# Nanobody design against a head-tail adaptor protein

The target is the head-tail adaptor protein from Companilactobacillus.

Target sequence: MVNNPSELTDVIDFYGKTYEQNDDGVMVPSEGKVFTTWCKVLSDLLKDYKSDAGTLMRGKTSFVIRHDQPKEIDTSMIIKWNSKTYTIDNILKDNTYKAYDTVVTTMKKVI

Starting nanobody, numbered sequentially along the chain: DVQLVESGGGSVQAGGSLRLSCAASGKDFIIYAMGWFRQAPGKEREGVAAGSVFLGTTYYADSVKGRFTVSLDNAENTVYLQMNSLKPEDTALYYCAARTKGGIGYLSPKRYDYWGQGTQVTVSS

The two are predicted to dock like this:
């Protein structure tokens, strides 16, 4: 759990849909880094959390971020942290206090 | 590094069909697009068809629109090219490519940083 902003000591990048100006000056859909934000990484704490699927929570990484972000977050996005890529399984938004959200992820396996 | 393995090439008579596939594997990376490019003898490599991973859109060279269909399986990092109504001018070495950087220009070879070895497609009249 995050109690104050100073606990957000890691940095993550969100990747997904963006817009880019083409050679004709028209903004067209594109993809890339959407934004960067501070986070707290809770991979060890996730081991104590039970989920409906049980075994799927094992090996999860949670990123706690401020609720207010420059862009809307969705599960189609990919997170990059510490040179690793993470797919987003769920976004636990704090709709009550609007302080911190938790992004539950699985590290993308490299074969 | 990303490794790309193409399959499905071969010889076919004009009017025939072929289906190419290409799977990406390797080090952890974000793939933004995958696509197919071709090079005939004495010509420059040109974009044929590509798909955006995040946008879900497909892009085609004018010369193949209506005949070729590109599709992506994002879960398997695999791109397919269904080639119908093949013509002798489609004869070329076909390359799979992936890009790990964002941006537009989905049919521009300069925008792709990983390439397969190529698979030959030969269309006889």
């Amino acid at each position: 759990m995050v109690n104050n902003p100073s606990e957000l000591t890691d940095v993550i990048d969100f990747y997904g849909k963006t817009y880019e100006q083409n050679d004709d000056g028209v903004m067209v859909p594109s993809e890339g880094k959407v934004f960067t934000t501070w986070c707290k990484v809770l991979s060890d704490l996730l081991k104590d959390y039970k989920s409906d699927a049980g075994t799927l929570m094992r090996g999860k990484t949670s990123f706690v971020i401020r609720h207010d972000q420059p862009k809307e977050i969705d599960t189609s996005m990919i997170i990059k942290w510490n040179s690793k890529t993470y797919t987003i399984d769920n976004i636990l938004k704090d709709n009550t206090y609007k302080a911190y959200d938790t992004v539950v992820t699985t590290m993308k396996k490299v074969i | 590094d990303v490794q790309l393995v193409e399959s499905g090439g071969g010889s076919v008579q004009a009017g025939g069909s072929l289906r190419l596939s290409c799977a990406a594997s390797g080090k952890d990376f974000i793939i933004y697009a995958m696509g197919w490019f071709r090079q005939a003898p004495g010509k420059e490599r040109e974009g044929v068809a590509a798909g955006s991973v995040f946008l879900g859109t497909t892009y085609y060279a004018d010369s193949v629109k209506g005949r070729f269909t590109v599709s992506l399986d994002n879960a398997e990092n695999t791109v397919y090219l269904q080639m119908n109504s093949l013509k002798p001018e489609d004869t070329a070495l076909y390359y799979c490519a992936a890009r790990t950087k964002g941006g537009i220009g989905y049919l521009s070879p300069k925008r792709y940083d990983y390439w397969g070895q190529g698979t030959q497609v030969t269309v006889s009249s």

All structures and binding effects described here are computational predictions, with no experimental measurements behind them.

## 1. G103R/Y106M

In the binder's CDR3, the G103 backbone hydrogen-bonds to target S30 and E31, while Y106 lies against E31 and hydrogen-bonds to it. The mutant is a poorer predicted binder than the starting design, which remains the incumbent. No reliable pose emerges. Both replacements may disturb the bonding around target E31.

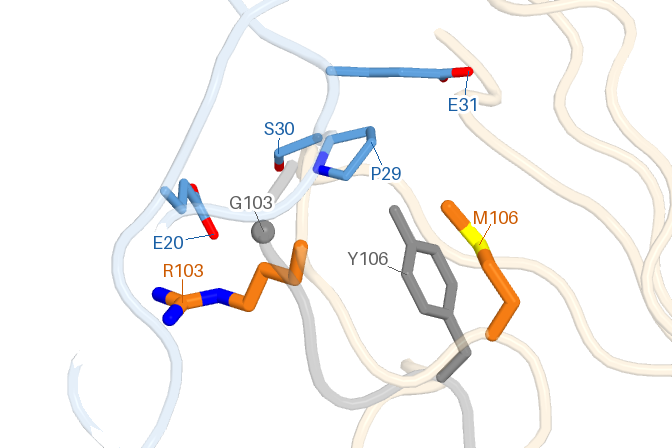
G103R/Y106M near target E20, P29, S30 and E31, with old side chains gray, new ones orange and target residues blue. Dashes in these pictures mark polar contacts in a single prediction; the text goes by what most predictions agree on, which may be fewer bonds.

## 2. Y32K/L55T

Binder Y32 in CDR1 contacts target Y15, E31 and G32, and L55 in CDR2 rests on target K17, P29 and S30. The modelled interaction gets much weaker. The mutant cannot be placed with confidence, perhaps because two loops lose packing surface at once.

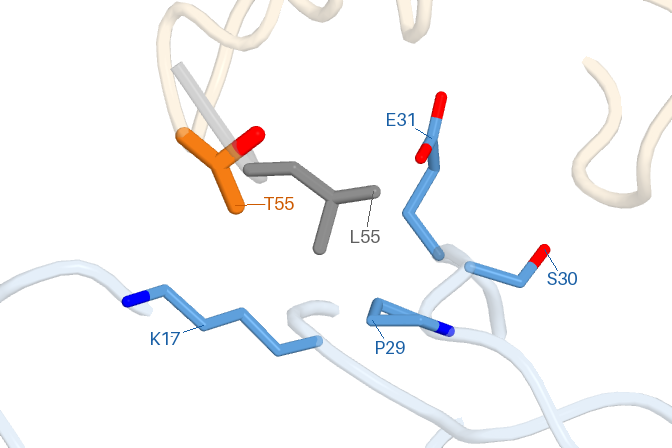
L55T, overlaid on the earlier pose, beside target K17, P29, S30 and E31.

## 3. S52T

Binder S52 in CDR2 hydrogen-bonds to target E31. Threonine here is predicted to diminish binding, and its contacts are uncertain. It retains a hydroxyl, so the added methyl may crowd the site or turn that hydroxyl away.

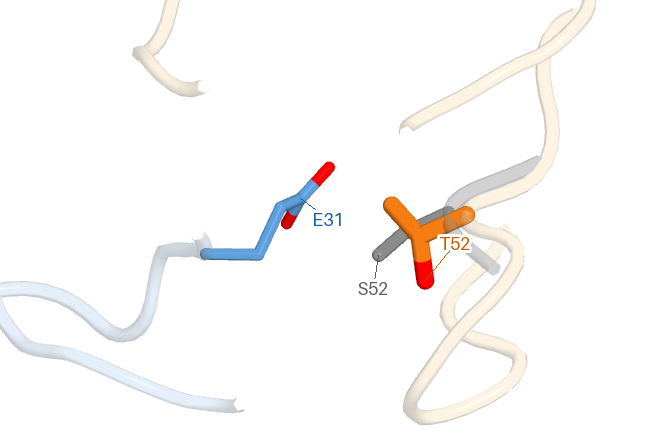
S52T, overlaid on the earlier pose, with target E31.

## 4. D28V/I104F

Binder D28 in CDR1 hydrogen-bonds to target T85 and touches V110, while I104 in CDR3 meets target E20, N22 and V28. This mutant is far inferior by the score and has no dependable pose. Losing the carboxylate or adding a bulky ring could each be responsible.

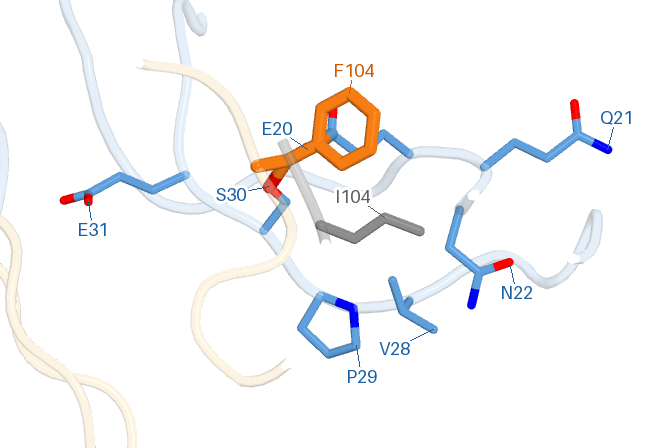
I104F among target E20, N22, V28, S30 and E31.

## 5. G26S/I30K

Within CDR1, G26 grazes target V110 and I111, and I30 sits against target Y15 and I78. Predicted binding falls, and the arrangement of the complex is unclear. A charged lysine may suit that hydrophobic patch poorly, though its effect is not separated from the serine's.

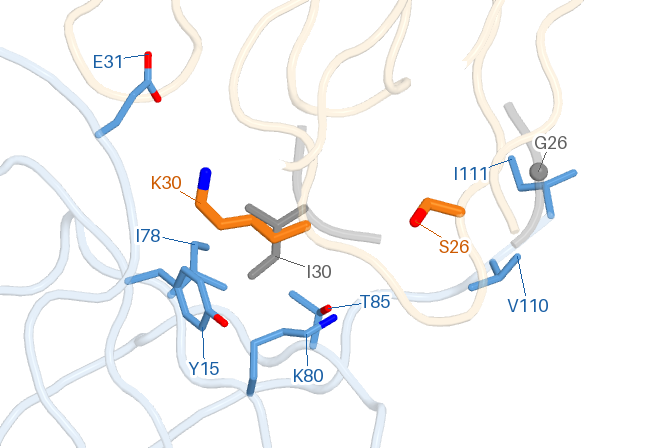
G26S/I30K with target Y15, I78, K80, V110 and I111.

## 6. G26Q

Binder G26, in light contact with target V110 and I111, now changes alone. The modelled interaction stays about the same, and the incumbent stands. Q26 finds no lasting partner, and binder D28 loses its hydrogen bonds to target T85, suggesting that those bonds are dispensable.

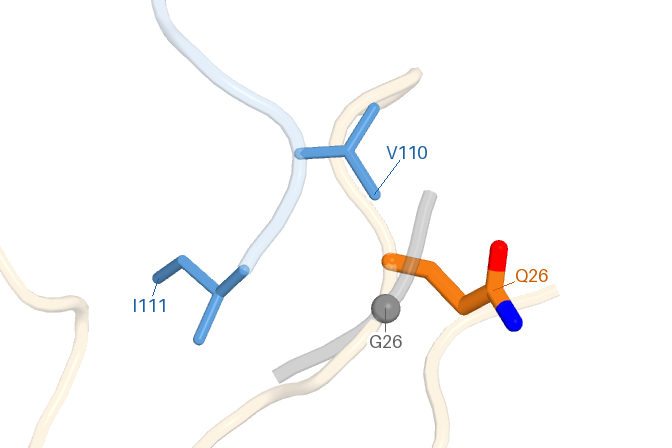
G26Q beside target V110 and I111.

## 7. Y106S

Binder Y106 offers target E31 both packing and a hydrogen bond. With serine, the nanobody is a poorer predicted binder. No trustworthy pose results, but serine probably cannot match the reach or surface of the tyrosine, despite also carrying a hydroxyl.

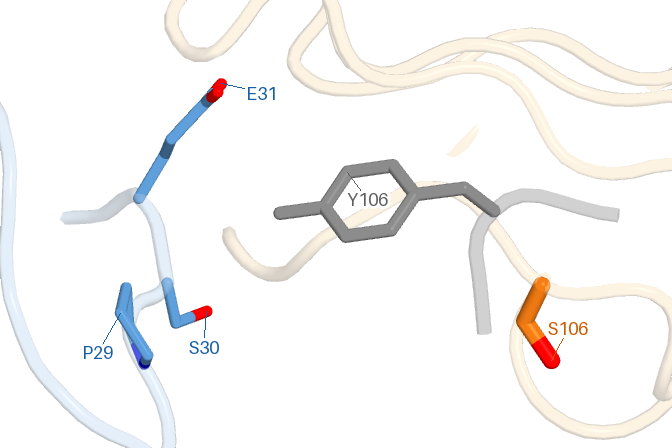
Y106S near target P29, S30 and E31.

## 8. Y32L

Binder Y32 lies against target Y15, E31 and G32. Leucine is predicted to boost binding, and this mutant becomes the incumbent.

L32 keeps the E31 and G32 contacts but leaves Y15. Binder D28 trades its hydrogen bonds to target T85 for contact with S83, binder I30 reaches T85, and binder I104 leaves target V28. The smaller hydrophobic side chain may let CDR1 settle differently in this background.

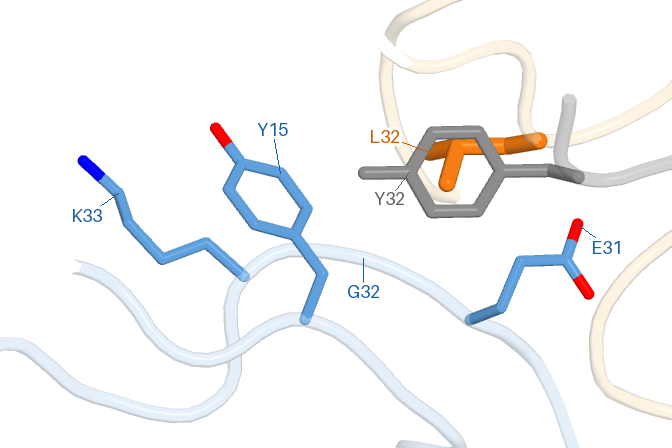
Y32L with target Y15, E31, G32 and K33.

## 9. G26I/S52R

In the incumbent, G26 shares a backbone hydrogen bond with target I111, and S52 bonds to target E31. The pair of replacements is predicted to diminish binding sharply, leaving no credible pose. Although arginine can pair with glutamate, it may be too long here, and isoleucine may restrict the backbone at binder position 26.

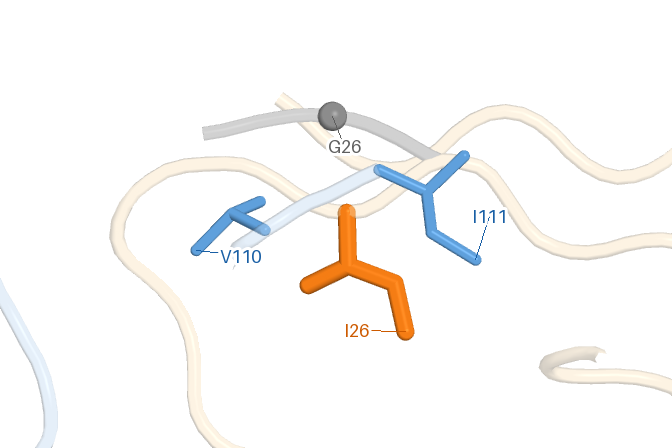
G26I, overlaid on the earlier pose, near target V110 and I111.

## 10. L32D/G103D

Binder L32 touches target E31 and G32, and the binder's G103 backbone bonds to target S30. The result is a far poorer predicted binder whose contacts cannot be assigned. Repulsion is plausible, since both new carboxylates would lie near the acidic target E31.

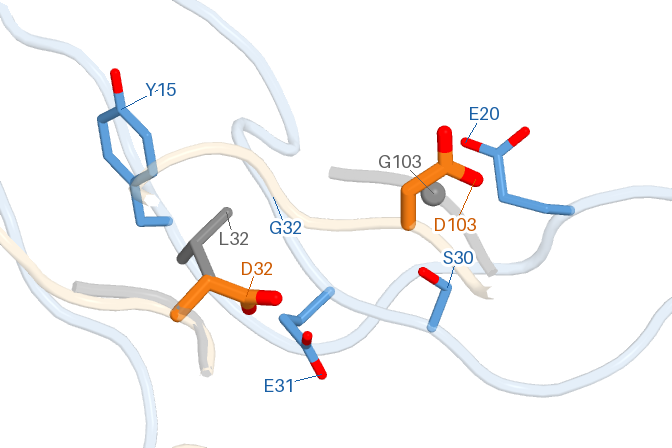
L32D/G103D, overlaid on the earlier pose, with target Y15, E20, S30, E31 and G32.

## 11. F54M/L55I

In CDR2, F54 covers target Y15, G16, E31 and I78, while L55 contacts target K17, P29 and S30. The mutant is inferior by the score.

M54 keeps the same partners and adds a backbone hydrogen bond to target E31. However, I55 only skims its patch, and binder L32 loses target G32. Looser packing from the beta-branched isoleucine, loss of the aromatic ring, or both may outweigh the new bond.

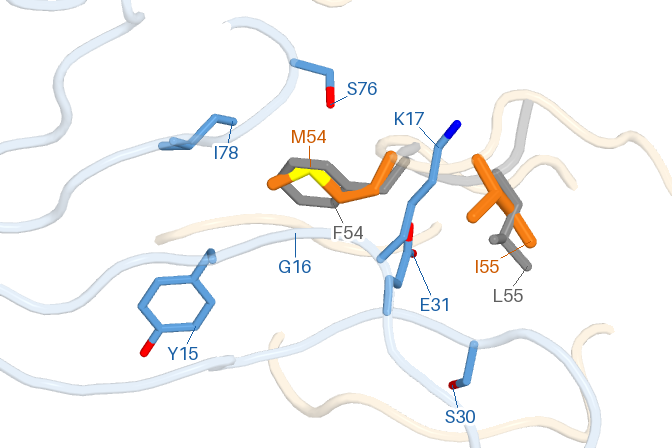
F54M/L55I against target Y15, G16, K17, S30, E31 and I78.

## 12. L32R/G103N

These replacements again affect binder L32, which rests on target E31 and G32, and binder G103, whose backbone bonds to target S30. The modelled interaction weakens greatly, with no convincing placement. A positive charge near target E31 is apparently not enough: arginine may fit badly, or asparagine may distort CDR3.

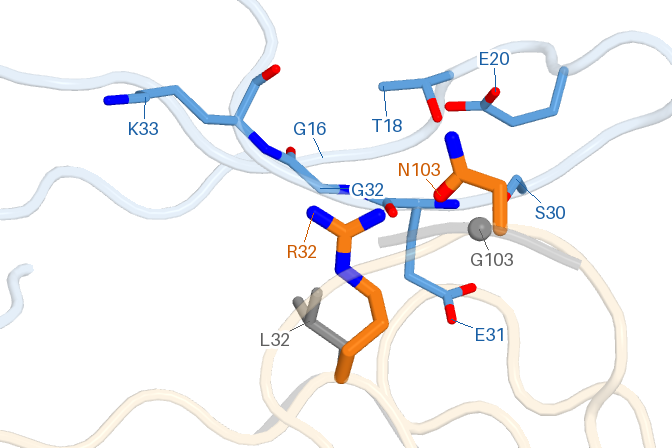
L32R/G103N, overlaid on the earlier pose, near target E20, S30, E31 and G32.

## 13. L55Y/G103K

Binder L55 lies on target K17, P29 and S30, and binder G103 bonds to that same S30 through its backbone. The mutant is a better predicted binder, and both replacements carry forward.

Y55 preserves the packing and adds hydrogen bonds to the backbone of target T18 and S30, while K103 keeps the existing backbone bond. Binder F54 gains target M77, and framework N74 and N77 bond to target K108. Tyrosine's combination of ring and hydroxyl offers a plausible explanation, but neither replacement is tested alone.

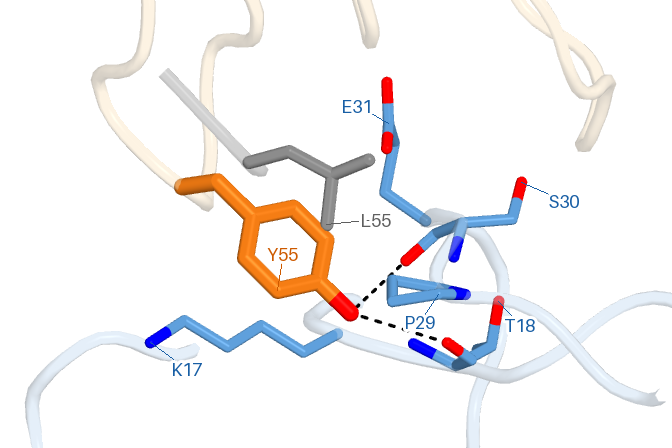
L55Y beside target K17, T18, P29, S30 and E31.

## 14. L32Y

Binder L32, touching target E31 and G32, reverts to tyrosine. Predicted binding is essentially unchanged, so the incumbent keeps leucine.

Y32 regains target Y15, and binder I104 shifts from target E20 to S30 and E31. Meanwhile binder F54 loses target E31, and binder K103 loses its bond to S30. These gains and losses may cancel.

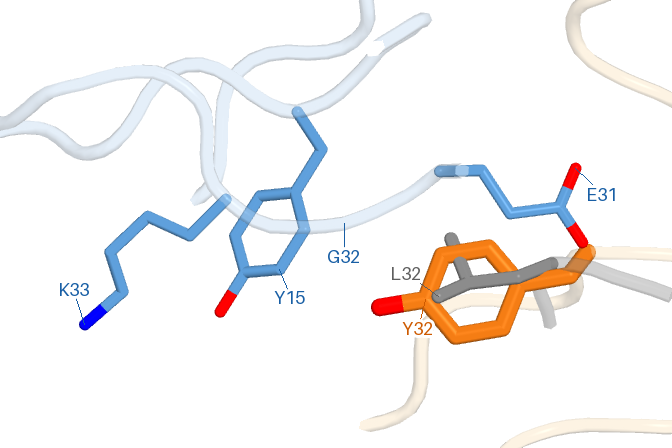
L32Y with target Y15, E31, G32 and K33.

## 15. I30V/L32Y

Binder I30 now contacts target Y15, K80 and T85, while L32 still meets target E31 and G32. The modelled interaction gets stronger, making this mutant the incumbent.

V30 keeps target Y15 and K80, and Y32 adds Y15 to its partners. New backbone hydrogen bonds join binder D28 to target S83 and binder A75 to target K109. Binder I104 moves from target E20 to S30, while the F54 contact with target M77 and the K103 bond to target S30 disappear. Since L32Y alone is neutral, I30V appears to make the difference, perhaps by giving CDR1 room to settle around the tyrosine.

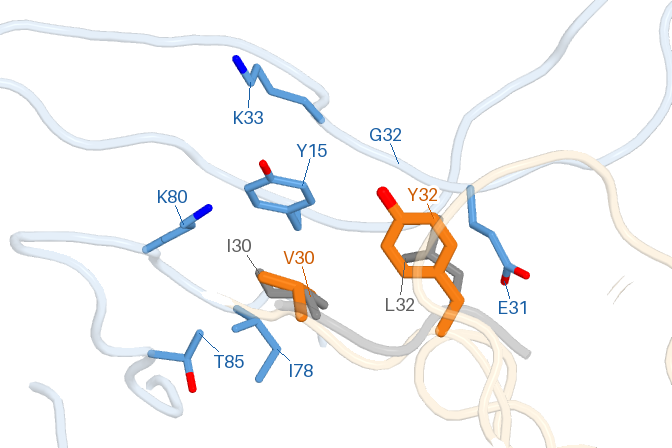
I30V/L32Y among target Y15, E31, G32, I78, K80 and T85.

## 16. G26L/V53T

Binder G26 shares a backbone hydrogen bond with target V110, whereas V53 in CDR2 has no consistent target partner. By the score, the mutant is inferior, and it is not retained.

L26 rests on target K108, and T53 brushes target I78. Binder D28 swaps its backbone bond from target S83 to K80, binder V30 moves from K80 to I78, and binder F54 regains target M77. Rearrangement of CDR1 may be costly, but these mixed changes do not clearly explain the result.

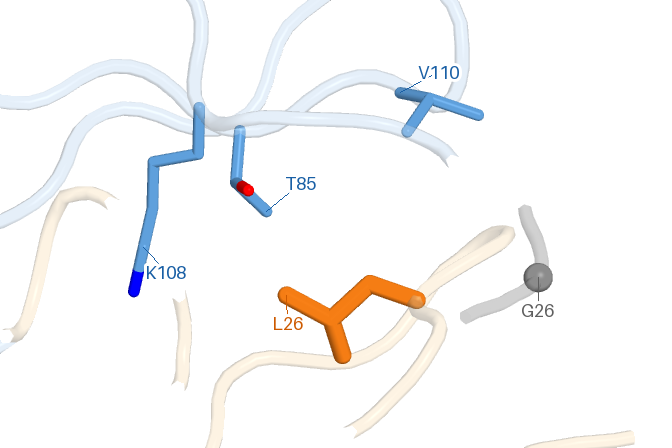
G26L near target T85, K108 and V110.

## The best design and what the predictions favor

Mutant 15 is the best overall and a far better predicted binder than the starting design. It carries I30V/L55Y/G103K, with position 32 back at tyrosine, and its interface is modelled with moderate confidence.

Final sequence: DVQLVESGGGSVQAGGSLRLSCAASGKDFVIYAMGWFRQAPGKEREGVAAGSVFYGTTYYADSVKGRFTVSLDNAENTVYLQMNSLKPEDTALYYCAARTKGKIGYLSPKRYDYWGQGTQVTVSS

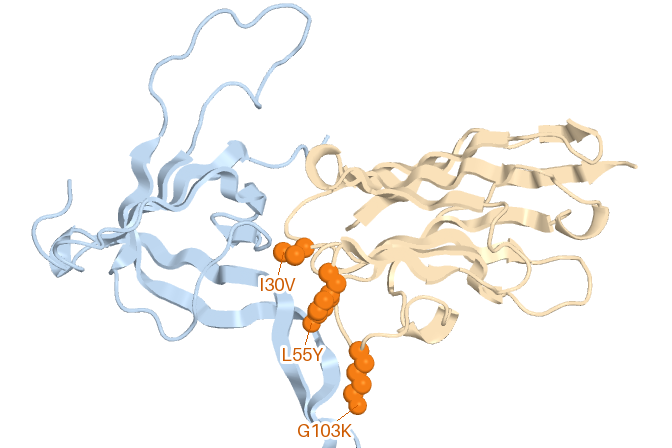
The final complex, with the target pale blue, the binder pale orange and side chains that differ from the start as orange spheres.

The predictions favor uncharged packing around target Y15, E31 and I78: a compact hydrophobic residue at binder position 30, tyrosine or leucine at 32 depending on its neighbors, and the aromatic F54. At binder position 55, the best design has a tyrosine that covers target K17 and P29 and bonds to the S30 backbone, although it is only tested alongside K103.

Polar contacts surround this core. Binder D28, E76 and R99 form salt bridges with target K80, K109 and E31, respectively. Binder G26 and framework N74, A75 and N77 hydrogen-bond along target K108 to V110, while binder I104 adds packing at target S30 and E31.

The predictions disfavor adding a methyl to binder S52 or shortening Y106 to serine. Charged residues at binder positions 30 and 32 also look best avoided, though that evidence comes entirely from paired replacements.